Student: The target is a CdiI immunity protein domain-containing protein: MGFEGAVWRLMRQEELLGEIVIDEADFPWLNGRFVPTPTFSEVKPWFDASLALMEAEEYEQFDHAYERIADTLSLVAPSGPVAEFLLHISDDRAWFRWSDEPFGDG

The starting binder is a nanobody, numbered sequentially along its chain: DVQLVESGGGLVQPGGSLRLSCVASGFTIEYGAMGWVRQAPGKGLEWVSEIFGRRLKLYADSVKGRFAISRDNAKNTLYLQMNRLKPEDTAVYYCARGEALNGTIVYAGQGTQVTVSS

Tutor: Every structure and outcome here is a computed prediction, not a measurement.

Student: The first candidate changes binder Arg54 to Tyr. The arginine forms a salt bridge with target Asp63. What happens?

Tutor: Predicted binding is far weaker, with no reliable pose. Tyrosine cannot form that bridge, which the starting interface may depend on. The starting design remains the current lead.

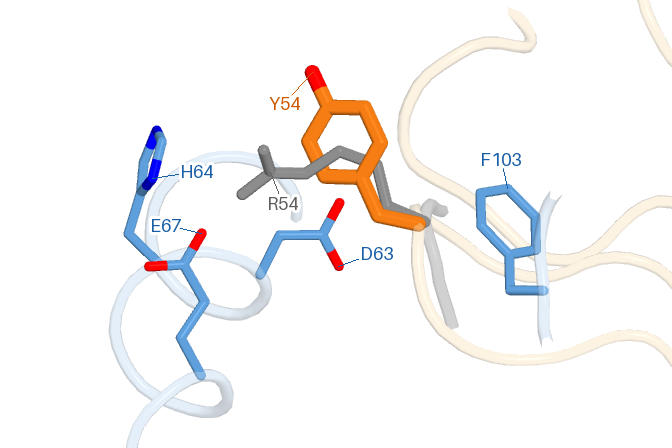
Binder Arg54 to Tyr, old side chain gray and new orange, with target Asp63 and Phe103 in blue. Only one of the repeated predictions is pictured each time, with dashes for its possible hydrogen bonds; the discussion ignores those that don't recur across predictions.

Student: What about binder Tyr31 to Met, Lys57 to Thr and Leu101 to Met? On the target, the tyrosine touches Tyr59, Glu60 and Asp63, the lysine Phe103, and the leucine Phe27 and Pro28.

Tutor: Together they are expected to hurt badly. The binder's placement becomes uncertain, so contacts cannot say which substitution is responsible.

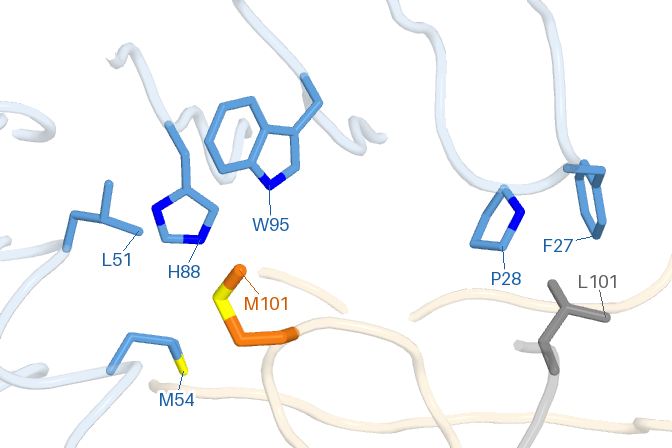
Binder Leu101 to Met, overlaid on the earlier pose, near target Phe27 and Pro28.

Student: Next come binder Phe52 to Tyr, Leu56 to Tyr and Leu101 to Met. Phe52 meets target Met54, Phe62 and Leu86; Leu56 lies against target Glu84, Phe85, Leu86, Arg97 and Trp98; Leu101 sits as before.

Tutor: This candidate is predicted to bind much worse and has no dependable pose. Added hydroxyls and bulk may fit poorly against these largely nonpolar patches.

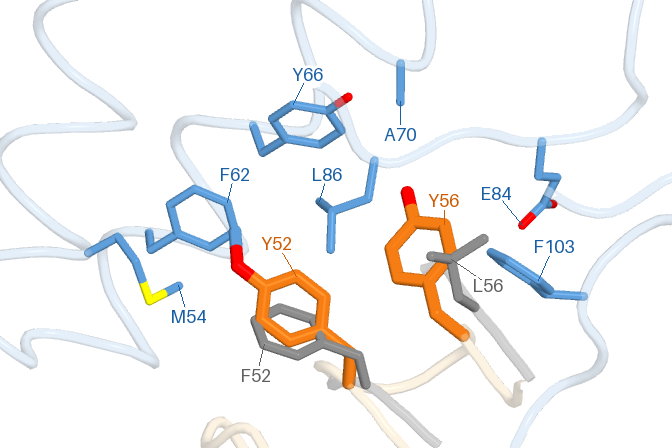
Binder Leu56 to Tyr and Phe52 to Tyr, near target Phe62, Glu84 and Leu86.

Student: And binder Arg55 to Asn? The arginine makes a salt bridge with target Asp63 and hydrogen-bonds to its backbone.

Tutor: That is expected to reduce affinity sharply, and the pose is unresolved. Asparagine probably gives up the charge pairing without offering much nonpolar surface in return.

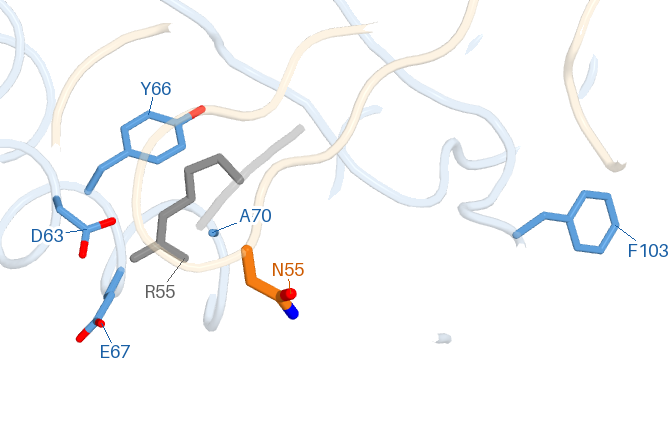
Binder Arg55 to Asn, near target Asp63, Tyr66 and Glu67.

Student: How does binder Tyr31 to Asp fare, removing the ring beside target Tyr59, Glu60 and Asp63?

Tutor: Predicted binding is much weaker, with no convincing placement. Besides losing the ring's packing, the binder likely suffers repulsion from those acidic neighbours.

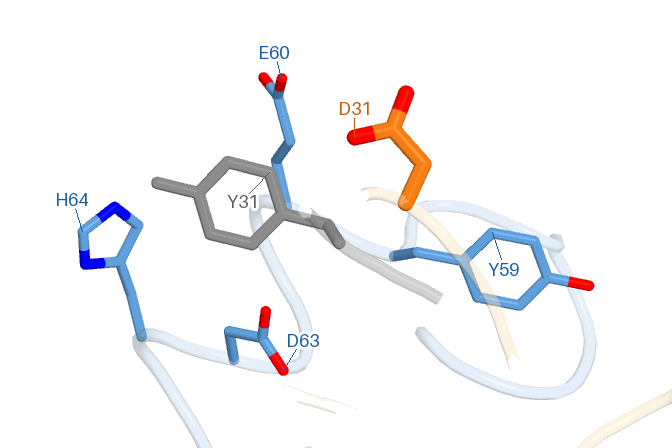
Binder Tyr31 to Asp, near target Tyr59, Glu60 and Asp63.

Student: Suppose binder Arg54 to Tyr comes with Ala100 to Pro and Val106 to Lys. Only the arginine has a steady contact, with target Asp63.

Tutor: This candidate is predicted to bind better and becomes the current lead. Tyr54 rests on target Phe103, Pro100 meets target Met54 and Tyr59, and Lys106 forms a salt bridge with target Glu57. Since Tyr54 alone is unfavourable, one or both companions probably compensate through the new packing or charge pair.

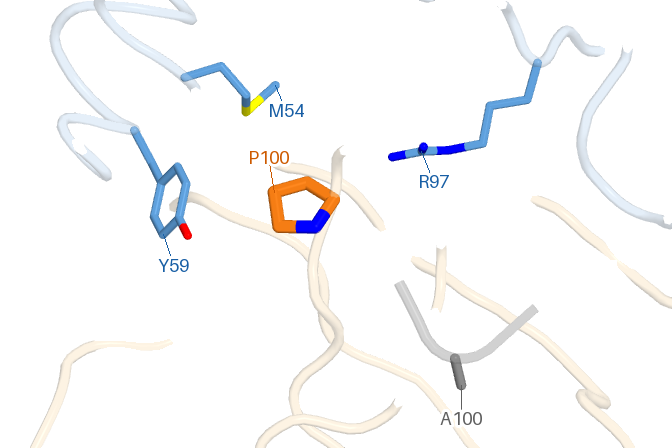
Binder Ala100 to Pro, the old binder overlaid on the new pose, near target Met54 and Tyr59.

Student: What of binder Gly103 to Val? The glycine only grazes target Trp29.

Tutor: It is expected to enhance affinity, and is carried forward. Val103 sits against target Asp26 and Trp29, apparently covering surface that glycine, lacking a side chain, leaves open.

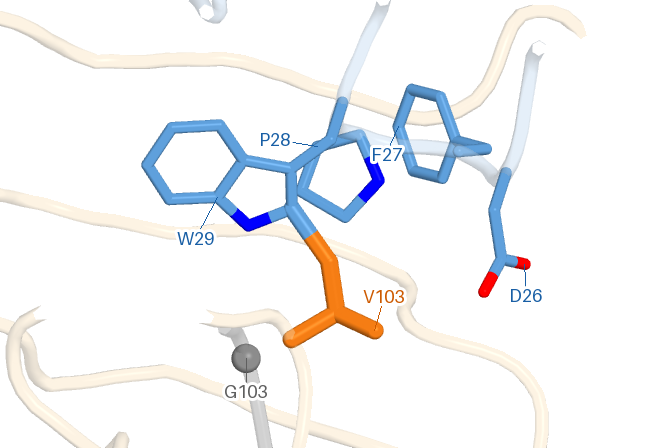
Binder Gly103 to Val, near target Asp26 and Trp29.

Student: Now take binder Arg55 to Ile, Lys57 to Ile and that Val103 to Pro. Arg55 pairs with target Asp63 and touches target Glu67 and Leu86. Lys57 touches target Phe103, and its backbone hydrogen-bonds to target Ser99.

Tutor: Predicted binding is stronger, making this the current lead. Ile55 nestles among target Phe62, Asp63, Tyr66 and Leu86, while binder Ile57 and Pro103 keep their predecessors' contacts. Nonpolar burial may outweigh the lost salt bridge, though no substitution is isolated here.

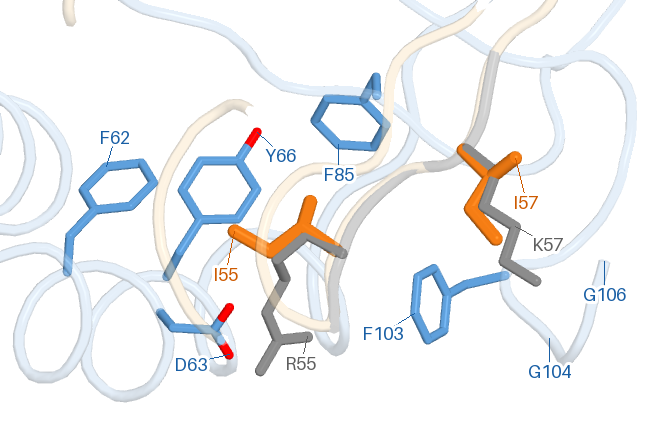
Binder Arg55 to Ile and Lys57 to Ile, near target Phe62, Tyr66 and Phe103.

Student: How about binder Tyr54 to Val, Ile55 to Asn and Leu101 to Phe? Tyr54 contacts target Asp63 and Phe103, and Ile55 fills that patch. Leu101 now touches target Leu51, Met54, Glu55 and His88, its backbone bonding to target Trp95.

Tutor: The combination is expected to hurt greatly, and no trustworthy pose emerges. Valine and asparagine may sacrifice packing, or phenylalanine may crowd its site.

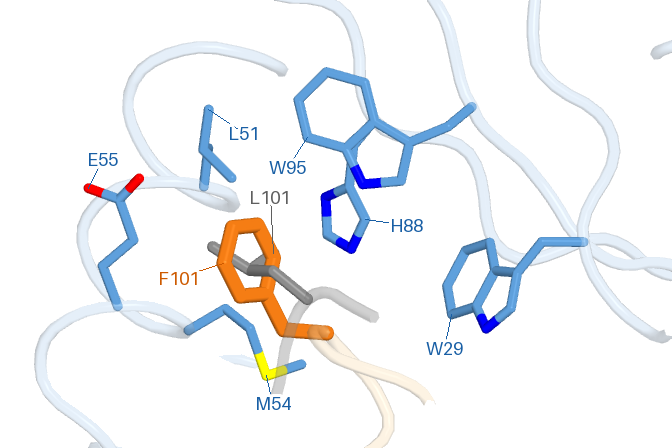
Binder Leu101 to Phe, near target Leu51, Met54, His88 and Trp95.

Student: Binder Glu50 forms a salt bridge with target Arg97. What does Glu50 to Arg do?

Tutor: It is expected to reduce affinity substantially. Arg50 finds no lasting partner, and binder Trp47 loses target Phe27 and Pro28. Replacing attraction with repulsion plausibly disturbs the neighbouring packing too.

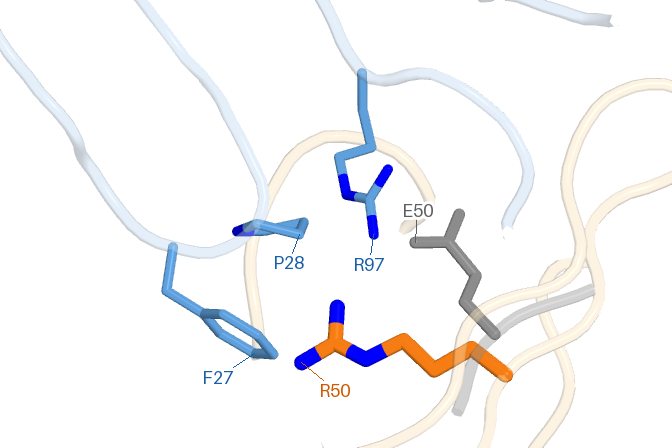
Binder Glu50 to Arg, near target Phe27, Pro28 and Arg97.

Student: Consider binder Tyr54 to Ser, Asn102 to Thr and Lys106 to Val. On the target, the tyrosine meets Asp63 and Phe103, the asparagine brushes Trp29, and the lysine pairs with Glu57.

Tutor: The candidate is predicted to bind far worse. Ser54 hydrogen-bonds to target Asp63 and still reaches target Phe103, and binder Thr102 remains peripheral, but Val106 loses the bridge to target Glu57. That loss or the missing ring could be responsible.

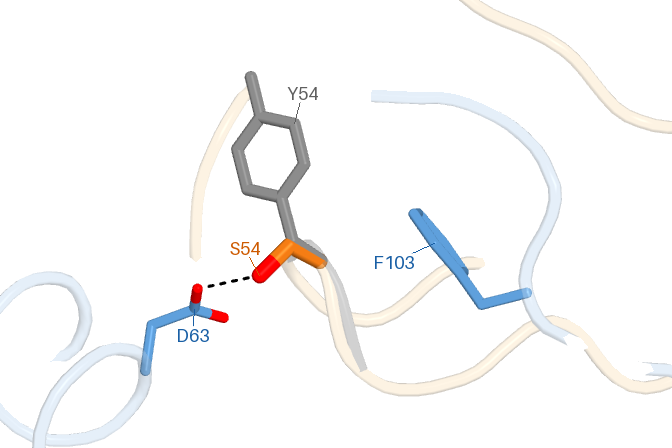
Binder Tyr54 to Ser, near target Asp63 and Phe103.

Student: And binder Ile51 to Val, Ile55 to Trp and Pro103 to Ile? These touch, respectively, target Phe103, the patch around target Phe62, and target Asp26 and Trp29.

Tutor: Predicted binding is far weaker. The valine keeps its contact, Trp55 leaves target Phe62 and reaches target Glu67 and Ala70, and Ile103 trades target Asp26 for Pro28. Tryptophan may be too large for the patch, although the others could contribute.

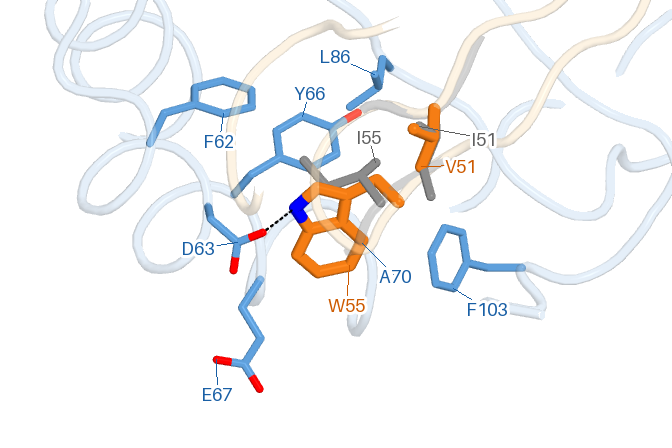
Binder Ile55 to Trp and Ile51 to Val, near target Phe62, Tyr66 and Phe103.

Student: What about binder Tyr31 to Met, Gly32 to Phe and Ile55 to Lys? Tyr31 lies along target Tyr59, Glu60 and Asp63, Gly32 skims target Tyr59, and Ile55 occupies the same patch.

Tutor: They are expected to hurt severely. With the pose uncertain, contacts offer no explanation.

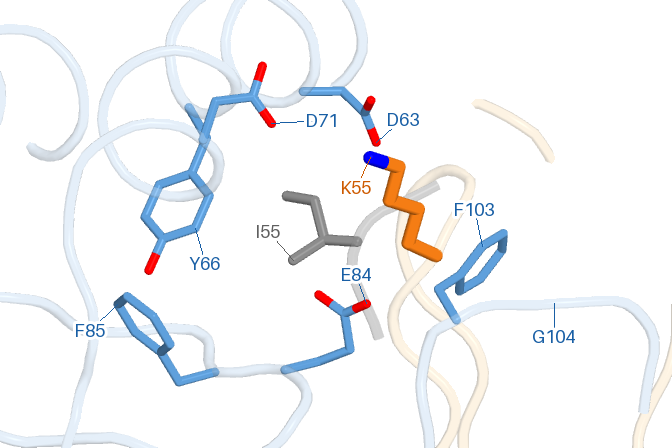
Binder Ile55 to Lys, overlaid on the earlier pose, near target Asp63 and Tyr66.

Student: How does binder Glu50 to Leu compare with the current lead? It replaces the partner of target Arg97 with something neutral.

Tutor: It is predicted to bind worse. Leu50 touches target Pro28, but the salt bridge is gone. The penalty is milder than with arginine, suggesting that losing the attraction is costly and adding repulsion costlier still.

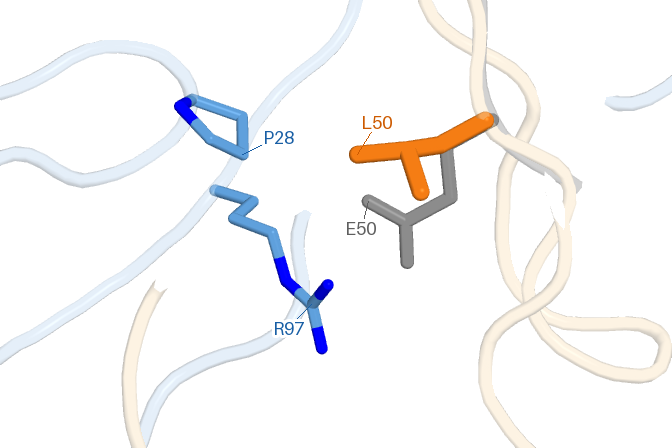
Binder Glu50 to Leu, near target Pro28 and Arg97.

Student: Binder Leu58 rests against target Pro28 and Arg97. What follows from Leu58 to Trp?

Tutor: Predicted binding is essentially unchanged, so the current lead stays. Trp58 covers target Phe27 and Pro28, while binder Trp47 and Ala60 lose target Phe27. The gains and losses seem to cancel.

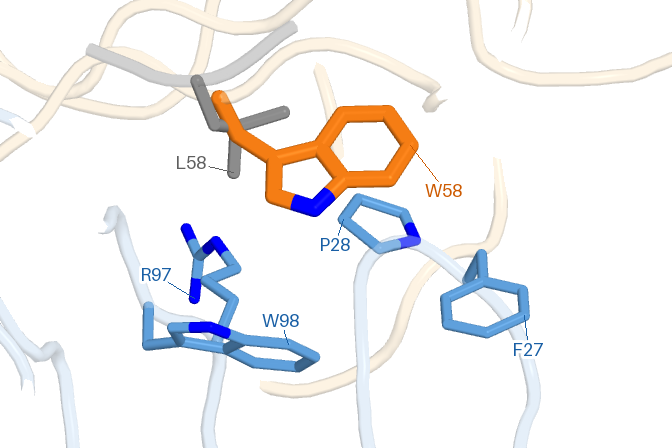
Binder Leu58 to Trp, near target Phe27, Pro28 and Arg97.

Student: And binder Tyr31 to Gly, at the contact with target Tyr59, Glu60 and Asp63?

Tutor: That is expected to reduce affinity. Gly31 scarcely reaches target Tyr59, and binder Tyr54 loses target Asp63. The ring probably both packs and steadies nearby contacts.

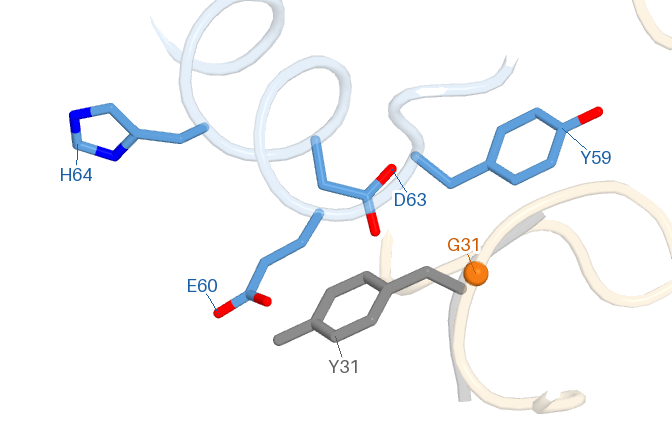
Binder Tyr31 to Gly, near target Tyr59, Glu60 and Asp63.

Student: Next are binder Gly53 to Lys, Tyr54 to His and Lys106 to Ile. Gly53 brushes target Asp63 and Phe103, Tyr54 contacts both, and Lys106 pairs with target Glu57.

Tutor: This candidate is predicted to bind much worse, without a credible pose. Crowding where the glycine sat, or losing the salt bridge, might explain it.

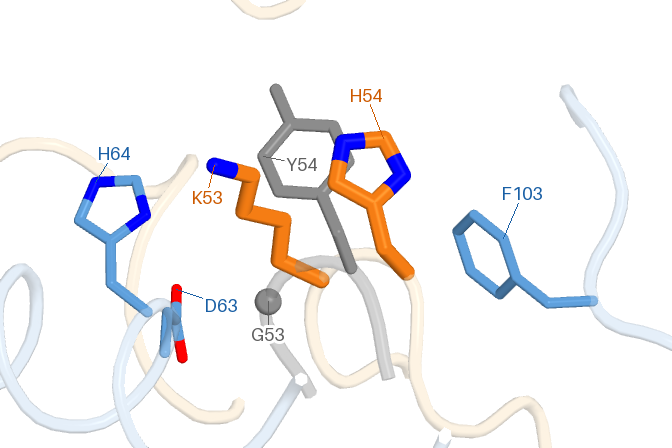
Binder Tyr54 to His and Gly53 to Lys, near target Asp63, His64 and Phe103.

Student: What about binder Gly32 to Leu, Ile55 to Arg and Pro100 to Leu? On the target, the glycine skims Tyr59, the isoleucine meets Phe62, Asp63, Tyr66 and Leu86, and the proline Met54 and Tyr59.

Tutor: Predicted binding is much weaker. Both leucines touch target Tyr59, and Leu100 keeps target Met54. Arg55 regains the bridge to target Asp63 but loses target Phe62 and Leu86. That may be a poor trade, though the leucines could also distort their loops.

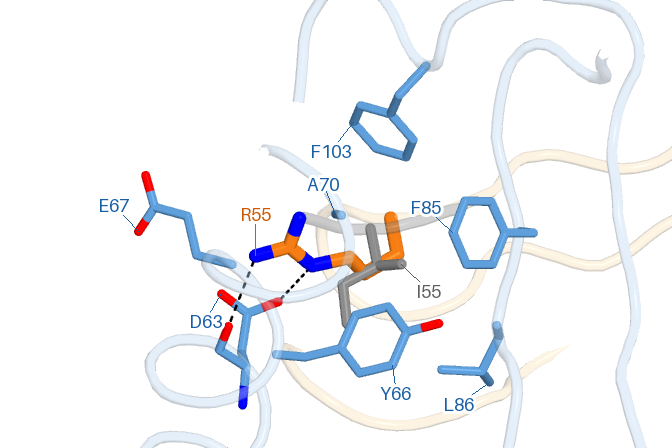
Binder Ile55 to Arg, near target Asp63, Tyr66 and Leu86.

Student: Which design comes out best overall?

Tutor: The current lead, which differs from the start by Arg54 to Tyr, Arg55 to Ile, Lys57 to Ile, Ala100 to Pro, Gly103 to Pro and Val106 to Lys. It is predicted to bind far better than the start, with a confidently modelled interface.

Its sequence is: DVQLVESGGGLVQPGGSLRLSCVASGFTIEYGAMGWVRQAPGKGLEWVSEIFGYILILYADSVKGRFAISRDNAKNTLYLQMNRLKPEDTAVYYCARGEPLNPTIKYAGQGTQVTVSS

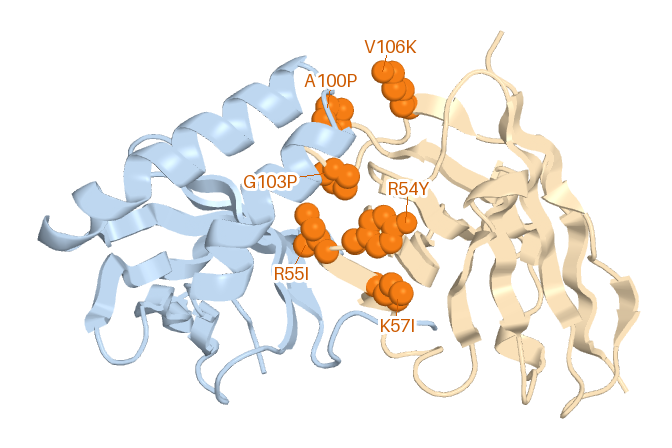
The final complex, target pale blue and binder pale orange, with side chains that differ from the start as orange spheres.

Student: So what does this target want from a binder?

Tutor: The predictions favour nonpolar packing supported by matched charges. Single substitutions give the clearest evidence: an acid at binder position 50 for target Arg97, a ring at binder 31 against target Tyr59, and a compact nonpolar side chain at binder 103 beside target Trp29.

Combined substitutions suggest, less directly, binder Phe52 and Ile55 against target Phe62 and Leu86, binder Leu56 against target Trp98, and binder Ile51, Tyr54 and Ile57 around target Phe103. They also favour binder Pro100 and Leu101 around target Met54, and binder Lys106 opposite target Glu57. Binder position 58 accepts either leucine or tryptophan.

On the binder, the predictions argue against removing or reversing the charge at 50, aspartate or glycine at 31, and probably polar or oversized side chains at 55. Context matters too: tyrosine at binder 54 is disfavoured alone, yet belongs to the design with the strongest predicted binding.